# An antibody meets a bacterial DUF1292 protein

The surface this antibody Fv covers on its target, a bacterial DUF1292 domain-containing protein, is built around strands that display tyrosines, a leucine and several charged side chains. Beside them lie a helix and loops rich in glutamate and aspartate.

Target sequence: MAKKSKEQSFALCIENKECEDLEKRKIYRVLPDDEATQEGYLRIVDDSGEDYLYPESYFVLVELPREAQDALQIAS

Starting design: VH: QVQLVQSGAEVKKPGASVKVSCKAFGYTFTNHQIHWVRQAPGQGLEWVGWIKPSSGETNYAQKFQGRVTMTRDTSISTAYMELSRLRSDDTAVYYCAREGIPPSGLSIWGQGTMVTVSS VL: DIQMTQSPSSVSASVGDRVTIACRASESISSKLNWYQQRPGKAPQLLIYAASKLQSGVPSRFSGSGSGTDFTLTINSLQPEDFATYYCQQYYSSSYTFGGGTKLEIK

Modelled complex:
């Protein structure tokens, strides 16, 4: 079990101009990607179920209590 | 300058394998998916698959499942596509292309690699 | 796989003409449709993404429209450099597919 990078990260979409893949006010799961983060991107699991990079400025990182994660069915 | 530079033309016999390379310049290689697209002489574009260089994850067109392998070496910013059990109808130009961020099309293309399969 | 059908397969036109190229998906792809131009002997170039958004550096005489299953690329006032082959491509599925292409020839 390689667990040092296993903290769940979530992002609230606040901007979706030019990006129909995202819904404003929707929360998405963030996957770890240190190189992308250094360049101003977040790796997001979008509504397709596939992960892609998006500008981090489209989001605000949020912490979700476990109950909220379960209710939204967003836990991995 | 952002660019993709591919390996040179190849001539192969049926049954052989070919491995085409695609070296990336001018950007952070691991941030962008690399797609492979082929074009037989006088024919249209055909998607072969993609690789995510950050993880090595791949997705292949159904037609190529079991014959294509896409890999990458992040230390030299290079993607590879290997096609095995070659047939004459695999004769084509093979392109690599970089997808935009956010997902928005294949905006940067390599110059293409001609692979000729003939006996 | 999502099938992409382009029509016509070829068209002859003159400089200054308006040309419309159609692309139809076998199922809804929302607006996740790209258009590419390929000049003879060259790699393809992205023209339009997300059905209607012009890629940087593409002349405004190119436009795209549509959503769901039916899409159109329109070229207003053809220029000599526009004689090429045009492809649509869906990216709604993680497995991408191209249309068969439309060759635009000078009259």
């Amino acid at each position: 079990m390689a667990k040092k990078s296993k903290e769940q990260s979530f992002a609230l979409c606040i901007e979706n101009k030019e990006c129909e893949d995202l819904e404003k006010r929707k929360i998405y799961r963030v996957l770890p990607d240190d190189e992308a983060t250094q360049e101003g991107y977040l790796r997001i699991v979008d509504d397709s179920g596939e992960d892609y990079l998006y500008p981090e400025s489209y989001f605000v990182l949020v912490e979700l209590p476990r109950e909220a994660q379960d209710a939204l069915q967003i836990a991995s | 300058q952002v660019q993709l530079v591919q390996s040179g033309a190849e001539v192969k016999k049926p049954g052989a394998s070919v491995k085409v390379s695609c070296k990336a310049f001018g950007y952070t290689f691991t941030n962008h998916q690399i797609h492979w697209v082929r074009q037989a002489p006088g024919q249209g574009l055909e998607w072969v698959g993609w690789i995510k260089p950050s993880s090595g994850e791949t997705n292949y067109a159904q037609k190529f499942q079991g014959r294509v392998t896409m890999t990458r070496d992040t230390s030299i910013s290079t993607a590879y596509m290997e096609l095995s059990r070659l047939r004459s109808d695999d004769t084509a130009v093979y392109y690599c292309a970089r997808e935009g961020i956010p997902p928005s099309g294949l905006s940067i293309w390599g110059q293409g690699t001609m692979v000729t399969v003939s006996s | 796989d999502i099938q992409m059908t382009q029509s016509p397969s070829s068209v002859s036109a003159s400089v200054g003409d308006r040309v419309t190229i159609a692309c139809r998906a076998s199922e809804s792809i929302s607006s996740k449709l790209n258009w590419y131009q390929q000049r003879p002997g060259k790699a393809p170039q992205l023209l339009i993404y997300a059905a209607s958004k012009l890629q940087s550096g593409v002349p405004s005489r190119f436009s795209g429209s549509g959503s769901g299953t039916d899409f159109t690329l329109t070229i207003n006032s053809l220029q000599p450099e526009d004689f090429a082959t045009y492809y649509c491509q869906q990216y709604y599925s993680s497995s991408y597919t191209f249309g068969g292409g439309t060759k635009l020839e000078i009259k």

All structures and binding outcomes here are computed, not measured. Antibody residues carry a VH or VL label, and numbering runs sequentially along each chain rather than following an antibody scheme. Each round makes one swap in the running best and is judged against it.

## The VH loops against the strands and helix

Round 1. VH Ser54, in CDR-H2, hydrogen-bonds to the target's Arg43. What happens when S54Y puts a large ring there?

Prediction: The variant outperforms the start in silico and becomes the running best. VH Tyr54 lies against target Asp33 and Arg43 and hydrogen-bonds to the backbone of Pro32, while the VH Thr30 backbone gains a hydrogen bond to target Arg43. Tyrosine probably helps by combining a broad face with a far-reaching hydroxyl.

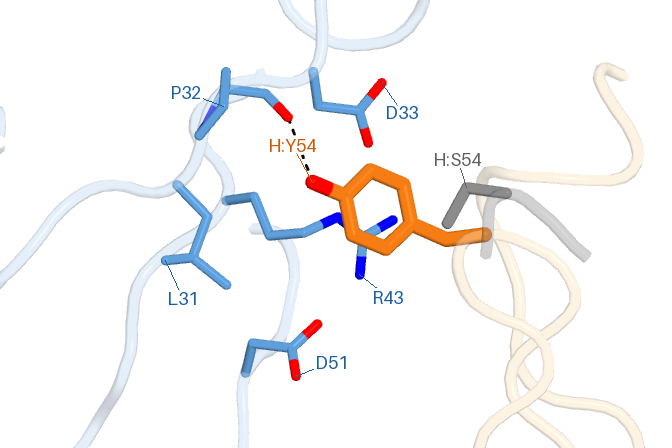
VH S54Y near target Pro32, Asp33 and Arg43, with the old side chain gray, the new one orange and target residues blue. Throughout, dashed lines are the polar contacts of just the one model drawn; the text goes by what most predictions agree on, which may be fewer bonds.

Round 2. In CDR-H3, VH Ile101 rests against target Tyr41 and Leu53. How does I101P fare?

Prediction: This design is predicted to bind far more weakly, so isoleucine stays. The proline cannot be placed reliably. It may both remove hydrophobic packing and distort the loop, though that is only an inference.

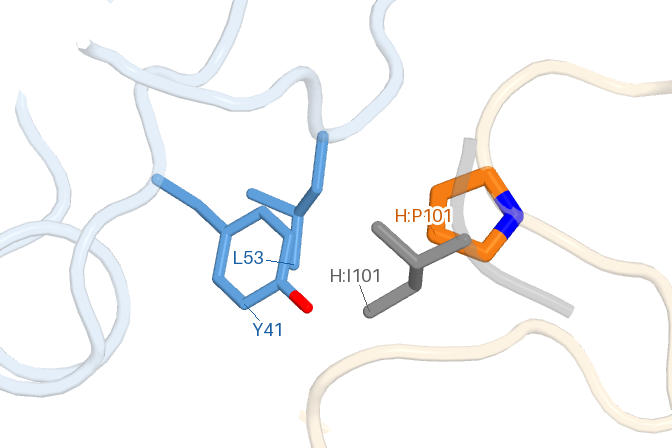
VH I101P beside target Tyr41 and Leu53.

Round 3. VH Tyr54 now touches target Pro32, Asp33 and Arg43. What does Y54P do?

Prediction: Proline underperforms in silico, and tyrosine is retained. VH Pro54 only grazes target Asp33 and Arg43, and the hydrogen bond to Pro32 disappears. Like serine, it seems too small to cover this patch.

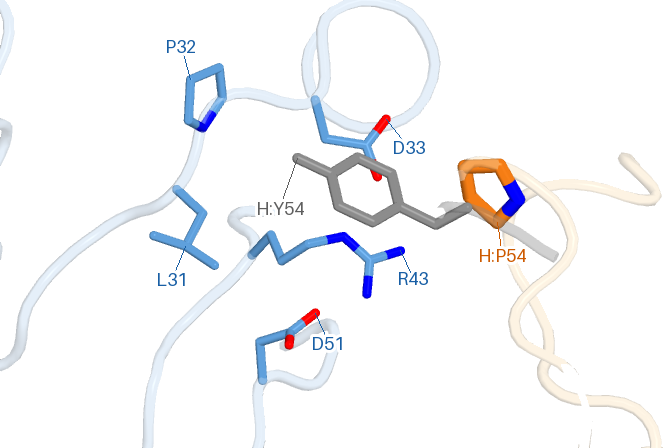
VH Y54P with target Pro32, Asp33 and Arg43.

Round 4. VH Asn31, in CDR-H1, hydrogen-bonds to target Glu39 and touches Leu53. What follows from N31F?

Prediction: Tighter binding is expected, and the swap is carried forward. VH Phe31 spans the target's helix at Glu35, Ala36 and Glu39 and its strands at Tyr41 and Leu53. This wider packing apparently outweighs the hydrogen bonds lost here and at VH Thr28 and Lys52.

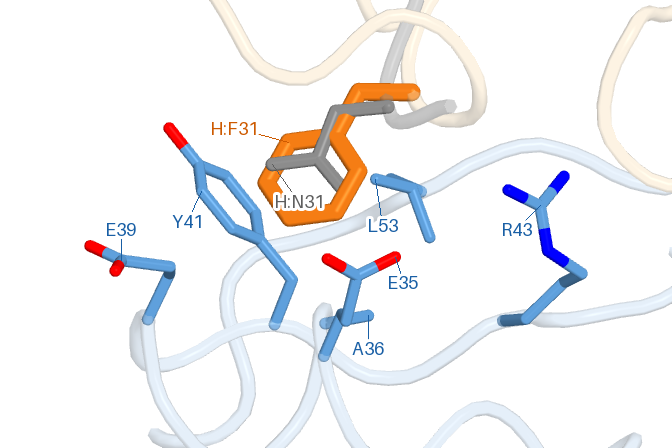
VH N31F among target Glu35, Ala36, Glu39, Tyr41 and Leu53.

Round 5. VH Glu57, in CDR-H2, sits close to target Glu50 and Asp51, which share its charge. How does E57K compare?

Prediction: The lysine variant is predicted to bind more tightly and takes over as the running best. VH Lys57 forms a salt bridge with target Glu50, so the likely explanation is repulsion turned into attraction. Elsewhere, VH Lys52 regains its hydrogen bond to the backbone of target Asp51, and VL Lys53 meets target Glu18.

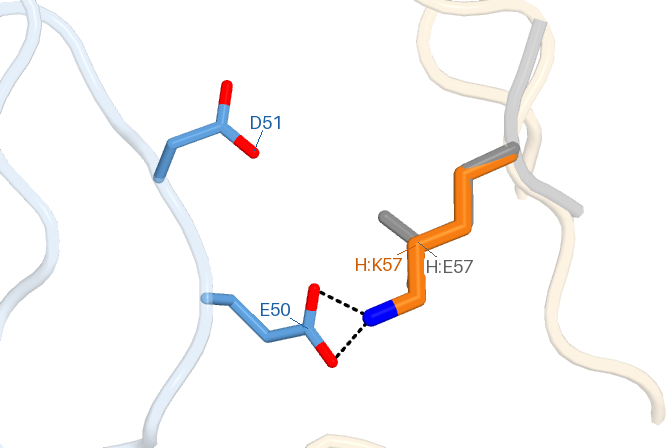
VH E57K facing target Glu50 and Asp51.

## Around the target's Tyr52 and its Glu18 to Asp21 loop

Round 6. VL Tyr96, in CDR-L3, makes only glancing contact with target Tyr52. What comes of Y96W?

Prediction: Tryptophan outperforms tyrosine in silico and is kept. VL Trp96 has no consistent contact with the target, so the contacts do not explain the gain.

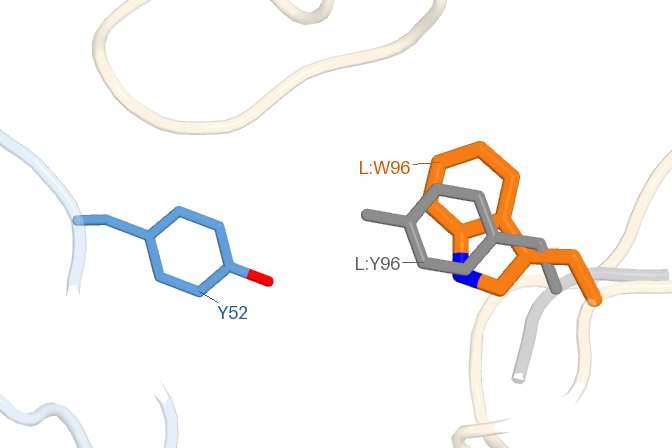
VL Y96W shown with target Tyr52.

Round 7. VL Lys53, in CDR-L2, leans on target Glu18. Does K53R change anything?

Prediction: Modelled binding is about the same, and lysine remains. VL Arg53 keeps the contact and adds a salt bridge to target Glu18. Such a pair may be worth little if water already satisfies both charges.

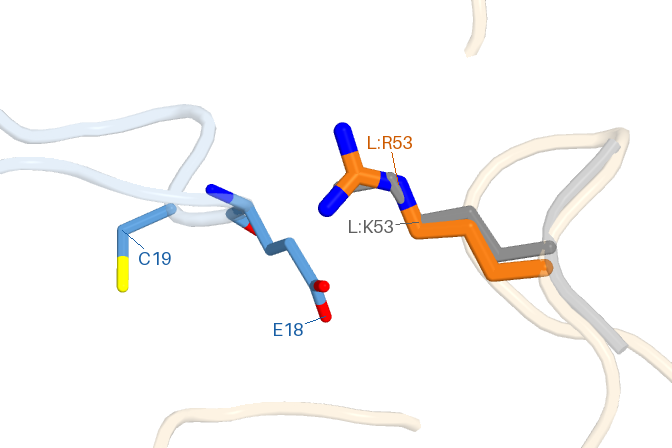
VL K53R next to target Glu18 and Cys19.

Round 8. VL Tyr91, in CDR-L3, both touches and hydrogen-bonds to target Glu20. What is the effect of Y91N?

Prediction: The two designs roughly tie in silico, leaving the running best unchanged. VL Asn91 holds no lasting contact with the target, but the VL Ser31 backbone picks up a hydrogen bond to target Glu20, which may offset the loss.

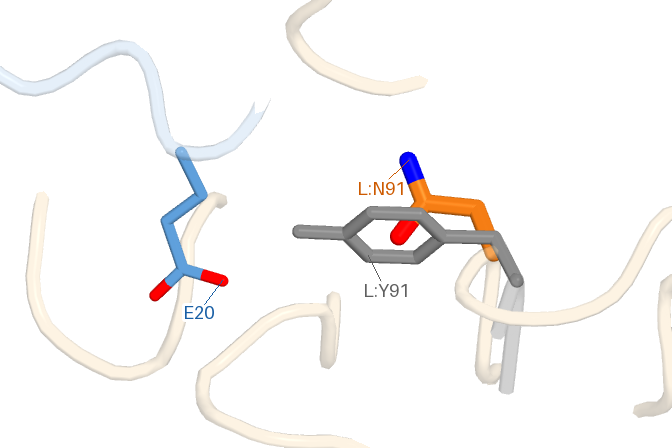
VL Y91N shown with target Glu20.

Round 9. VH Glu99, in CDR-H3, just brushes target Tyr52. What if E99R reverses its charge?

Prediction: Computed binding hardly moves, so the swap is dropped. VH Arg99 hydrogen-bonds to target Tyr52 and VH Pro102 reaches target Pro55, while VH Lys52 loses its bond to the backbone of target Asp51. These changes may cancel.

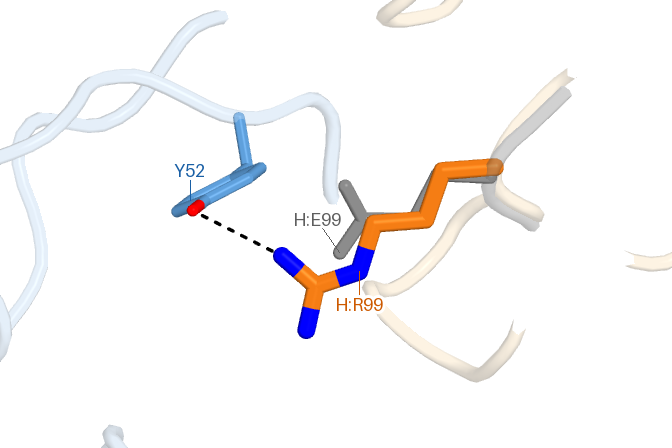
VH E99R beside target Tyr52.

Round 10. VL Tyr49, a framework residue, scarcely reaches target Glu18. How does Y49R turn out?

Prediction: It performs about level with the running best in silico and is not adopted. VL Arg49 makes a salt bridge with target Glu18, again suggesting that pairing with this glutamate adds little.

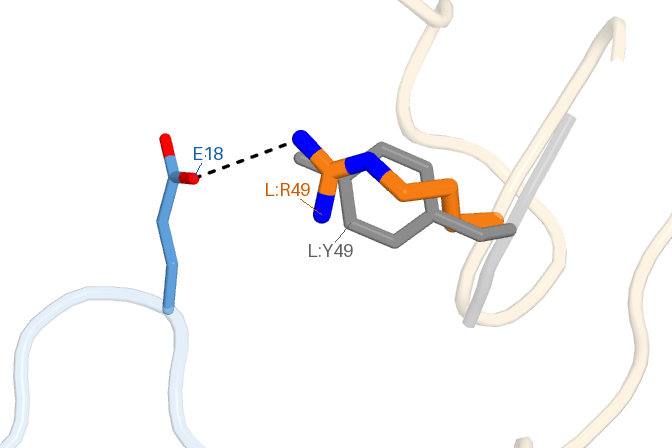
VL Y49R near target Glu18.

Round 11. VL Lys32, in CDR-L1, lies against target Glu20 and forms a salt bridge with Asp21. What does K32R do?

Prediction: Expected binding is essentially unchanged, and lysine stays. VL Arg32 preserves both contacts and adds a hydrogen bond to the backbone of target Glu20. Either positive side chain appears to serve.

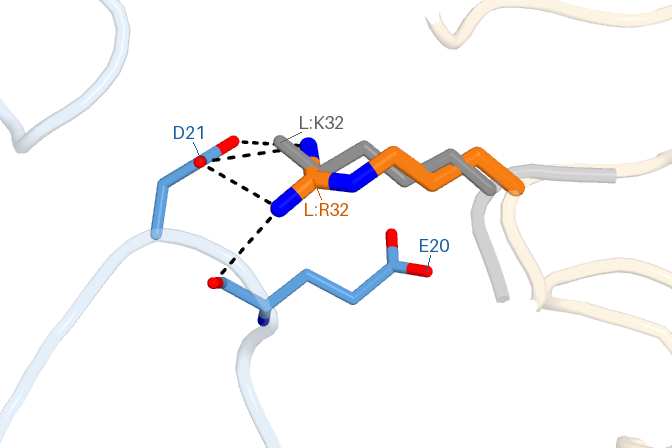
VL K32R with target Glu20 and Asp21.

Round 12. VH Gln33, in CDR-H1, sits against target Tyr52. How does the shorter, acidic side chain of Q33D fare?

Prediction: The design is predicted to bind more tightly and becomes the running best. VH Asp33 hardly meets target Tyr52, VH Phe31 loses target Tyr41, and VH Lys52 gives up its salt bridges to target Glu50 and Asp51. VH Tyr54 does gain target Leu31, but the contacts offer no clear explanation.

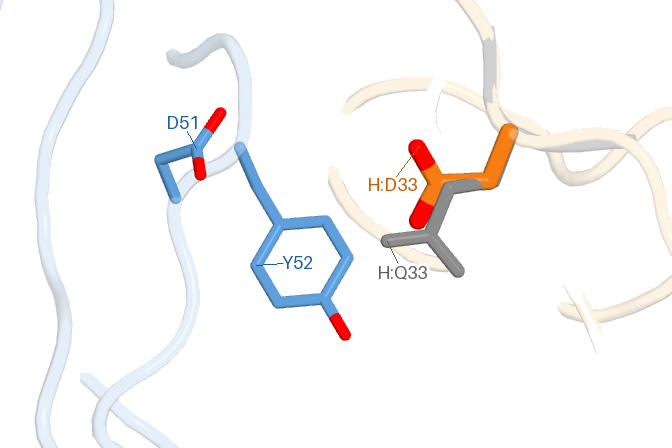
VH Q33D near target Asp51 and Tyr52.

Round 13. VL Lys53 still touches target Glu18. What happens when N replaces K there, removing the charge in K53N?

Prediction: There is no real difference in silico, and the swap is set aside. VL Asn53 only skims target Glu18, and VL Tyr91 loses its hydrogen bond to target Glu20. With lysine, arginine and asparagine faring alike, this position probably contributes little.

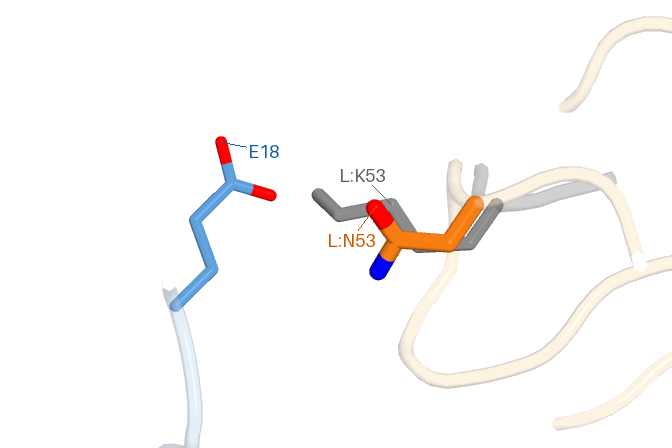
VL K53N beside target Glu18.

Round 14. VL Ala50, in CDR-L2, has only faint contact with target Glu20. What follows from A50K?

Prediction: Modelled binding holds steady, so alanine remains. VL Lys50 stretches along target Glu18 and Glu20 and hydrogen-bonds to the Glu18 backbone. The cost of pinning down a flexible side chain may absorb any benefit.

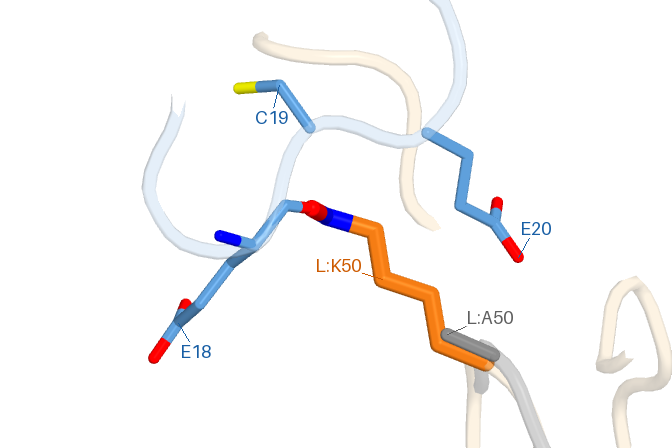
VL A50K with target Glu18, Cys19 and Glu20.

## CDR-H1 at the edge of the helix

Round 15. VH Thr30 hydrogen-bonds through its backbone to target Arg43. How does T30Y compare?

Prediction: The variant roughly matches the running best in silico and is not kept. VH Tyr30 hydrogen-bonds to target Asp33 and rests on Asp33 and Glu35. The bond to target Arg43 goes, as does the contact between VL Lys53 and target Glu18, so this looks like an even trade.

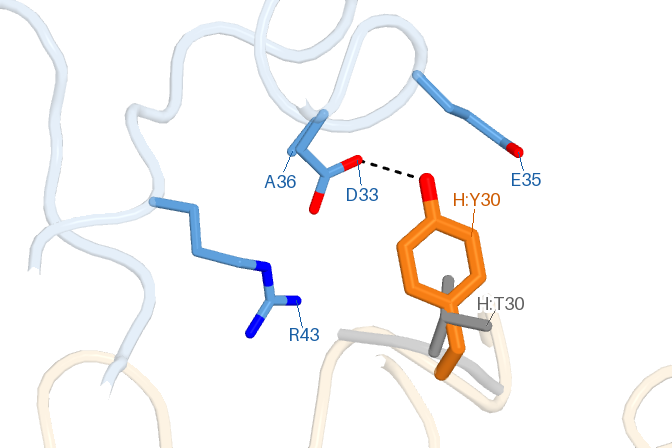
VH T30Y among target Asp33, Glu35, Ala36 and Arg43.

## The whole interface

The best design overall comes from round 12 and combines VH N31F+Q33D+S54Y+E57K with VL Y96W. It is predicted to bind far more tightly than the start, and its interface is modelled with confidence.

Final design: VH: QVQLVQSGAEVKKPGASVKVSCKAFGYTFTFHDIHWVRQAPGQGLEWVGWIKPYSGKTNYAQKFQGRVTMTRDTSISTAYMELSRLRSDDTAVYYCAREGIPPSGLSIWGQGTMVTVSS VL: DIQMTQSPSSVSASVGDRVTIACRASESISSKLNWYQQRPGKAPQLLIYAASKLQSGVPSRFSGSGSGTDFTLTINSLQPEDFATYYCQQYYSSSWTFGGGTKLEIK

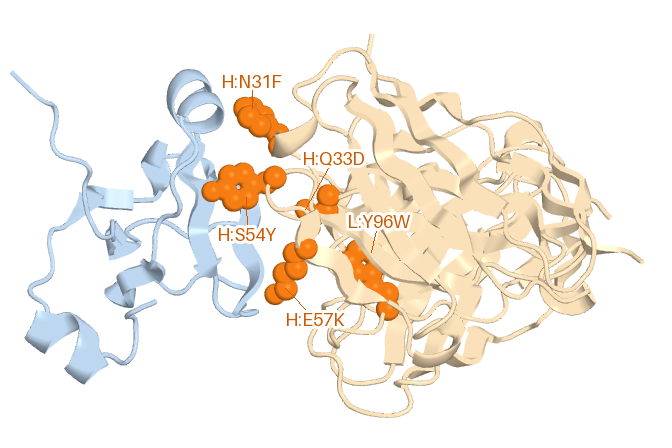
The final complex, with the target pale blue, the binder pale orange and side chains that differ from the start as orange spheres.

The predictions favor an interface carried mainly by VH. They favor aromatic rings at two sites: VH Phe31 across the target's helix and Leu53, and VH Tyr54 against target Leu31 to Asp33 and Arg43. Hydrophobic VH Ile101 covers target Tyr41 and Leu53. Next to it, VH Pro102 and Pro103 cover the area around target Tyr52 and Tyr54, although neither is tested here.

Near target Glu50, the predictions prefer lysine to glutamate at VH 57. They also prefer VH Asp33 and VL Trp96, for reasons the contacts leave open. They disfavor proline at VH 101 and a small side chain at VH 54, and they give no clear reward for extra salt bridges or hydrogen bonds from VL to the target's Glu18 to Asp21 loop.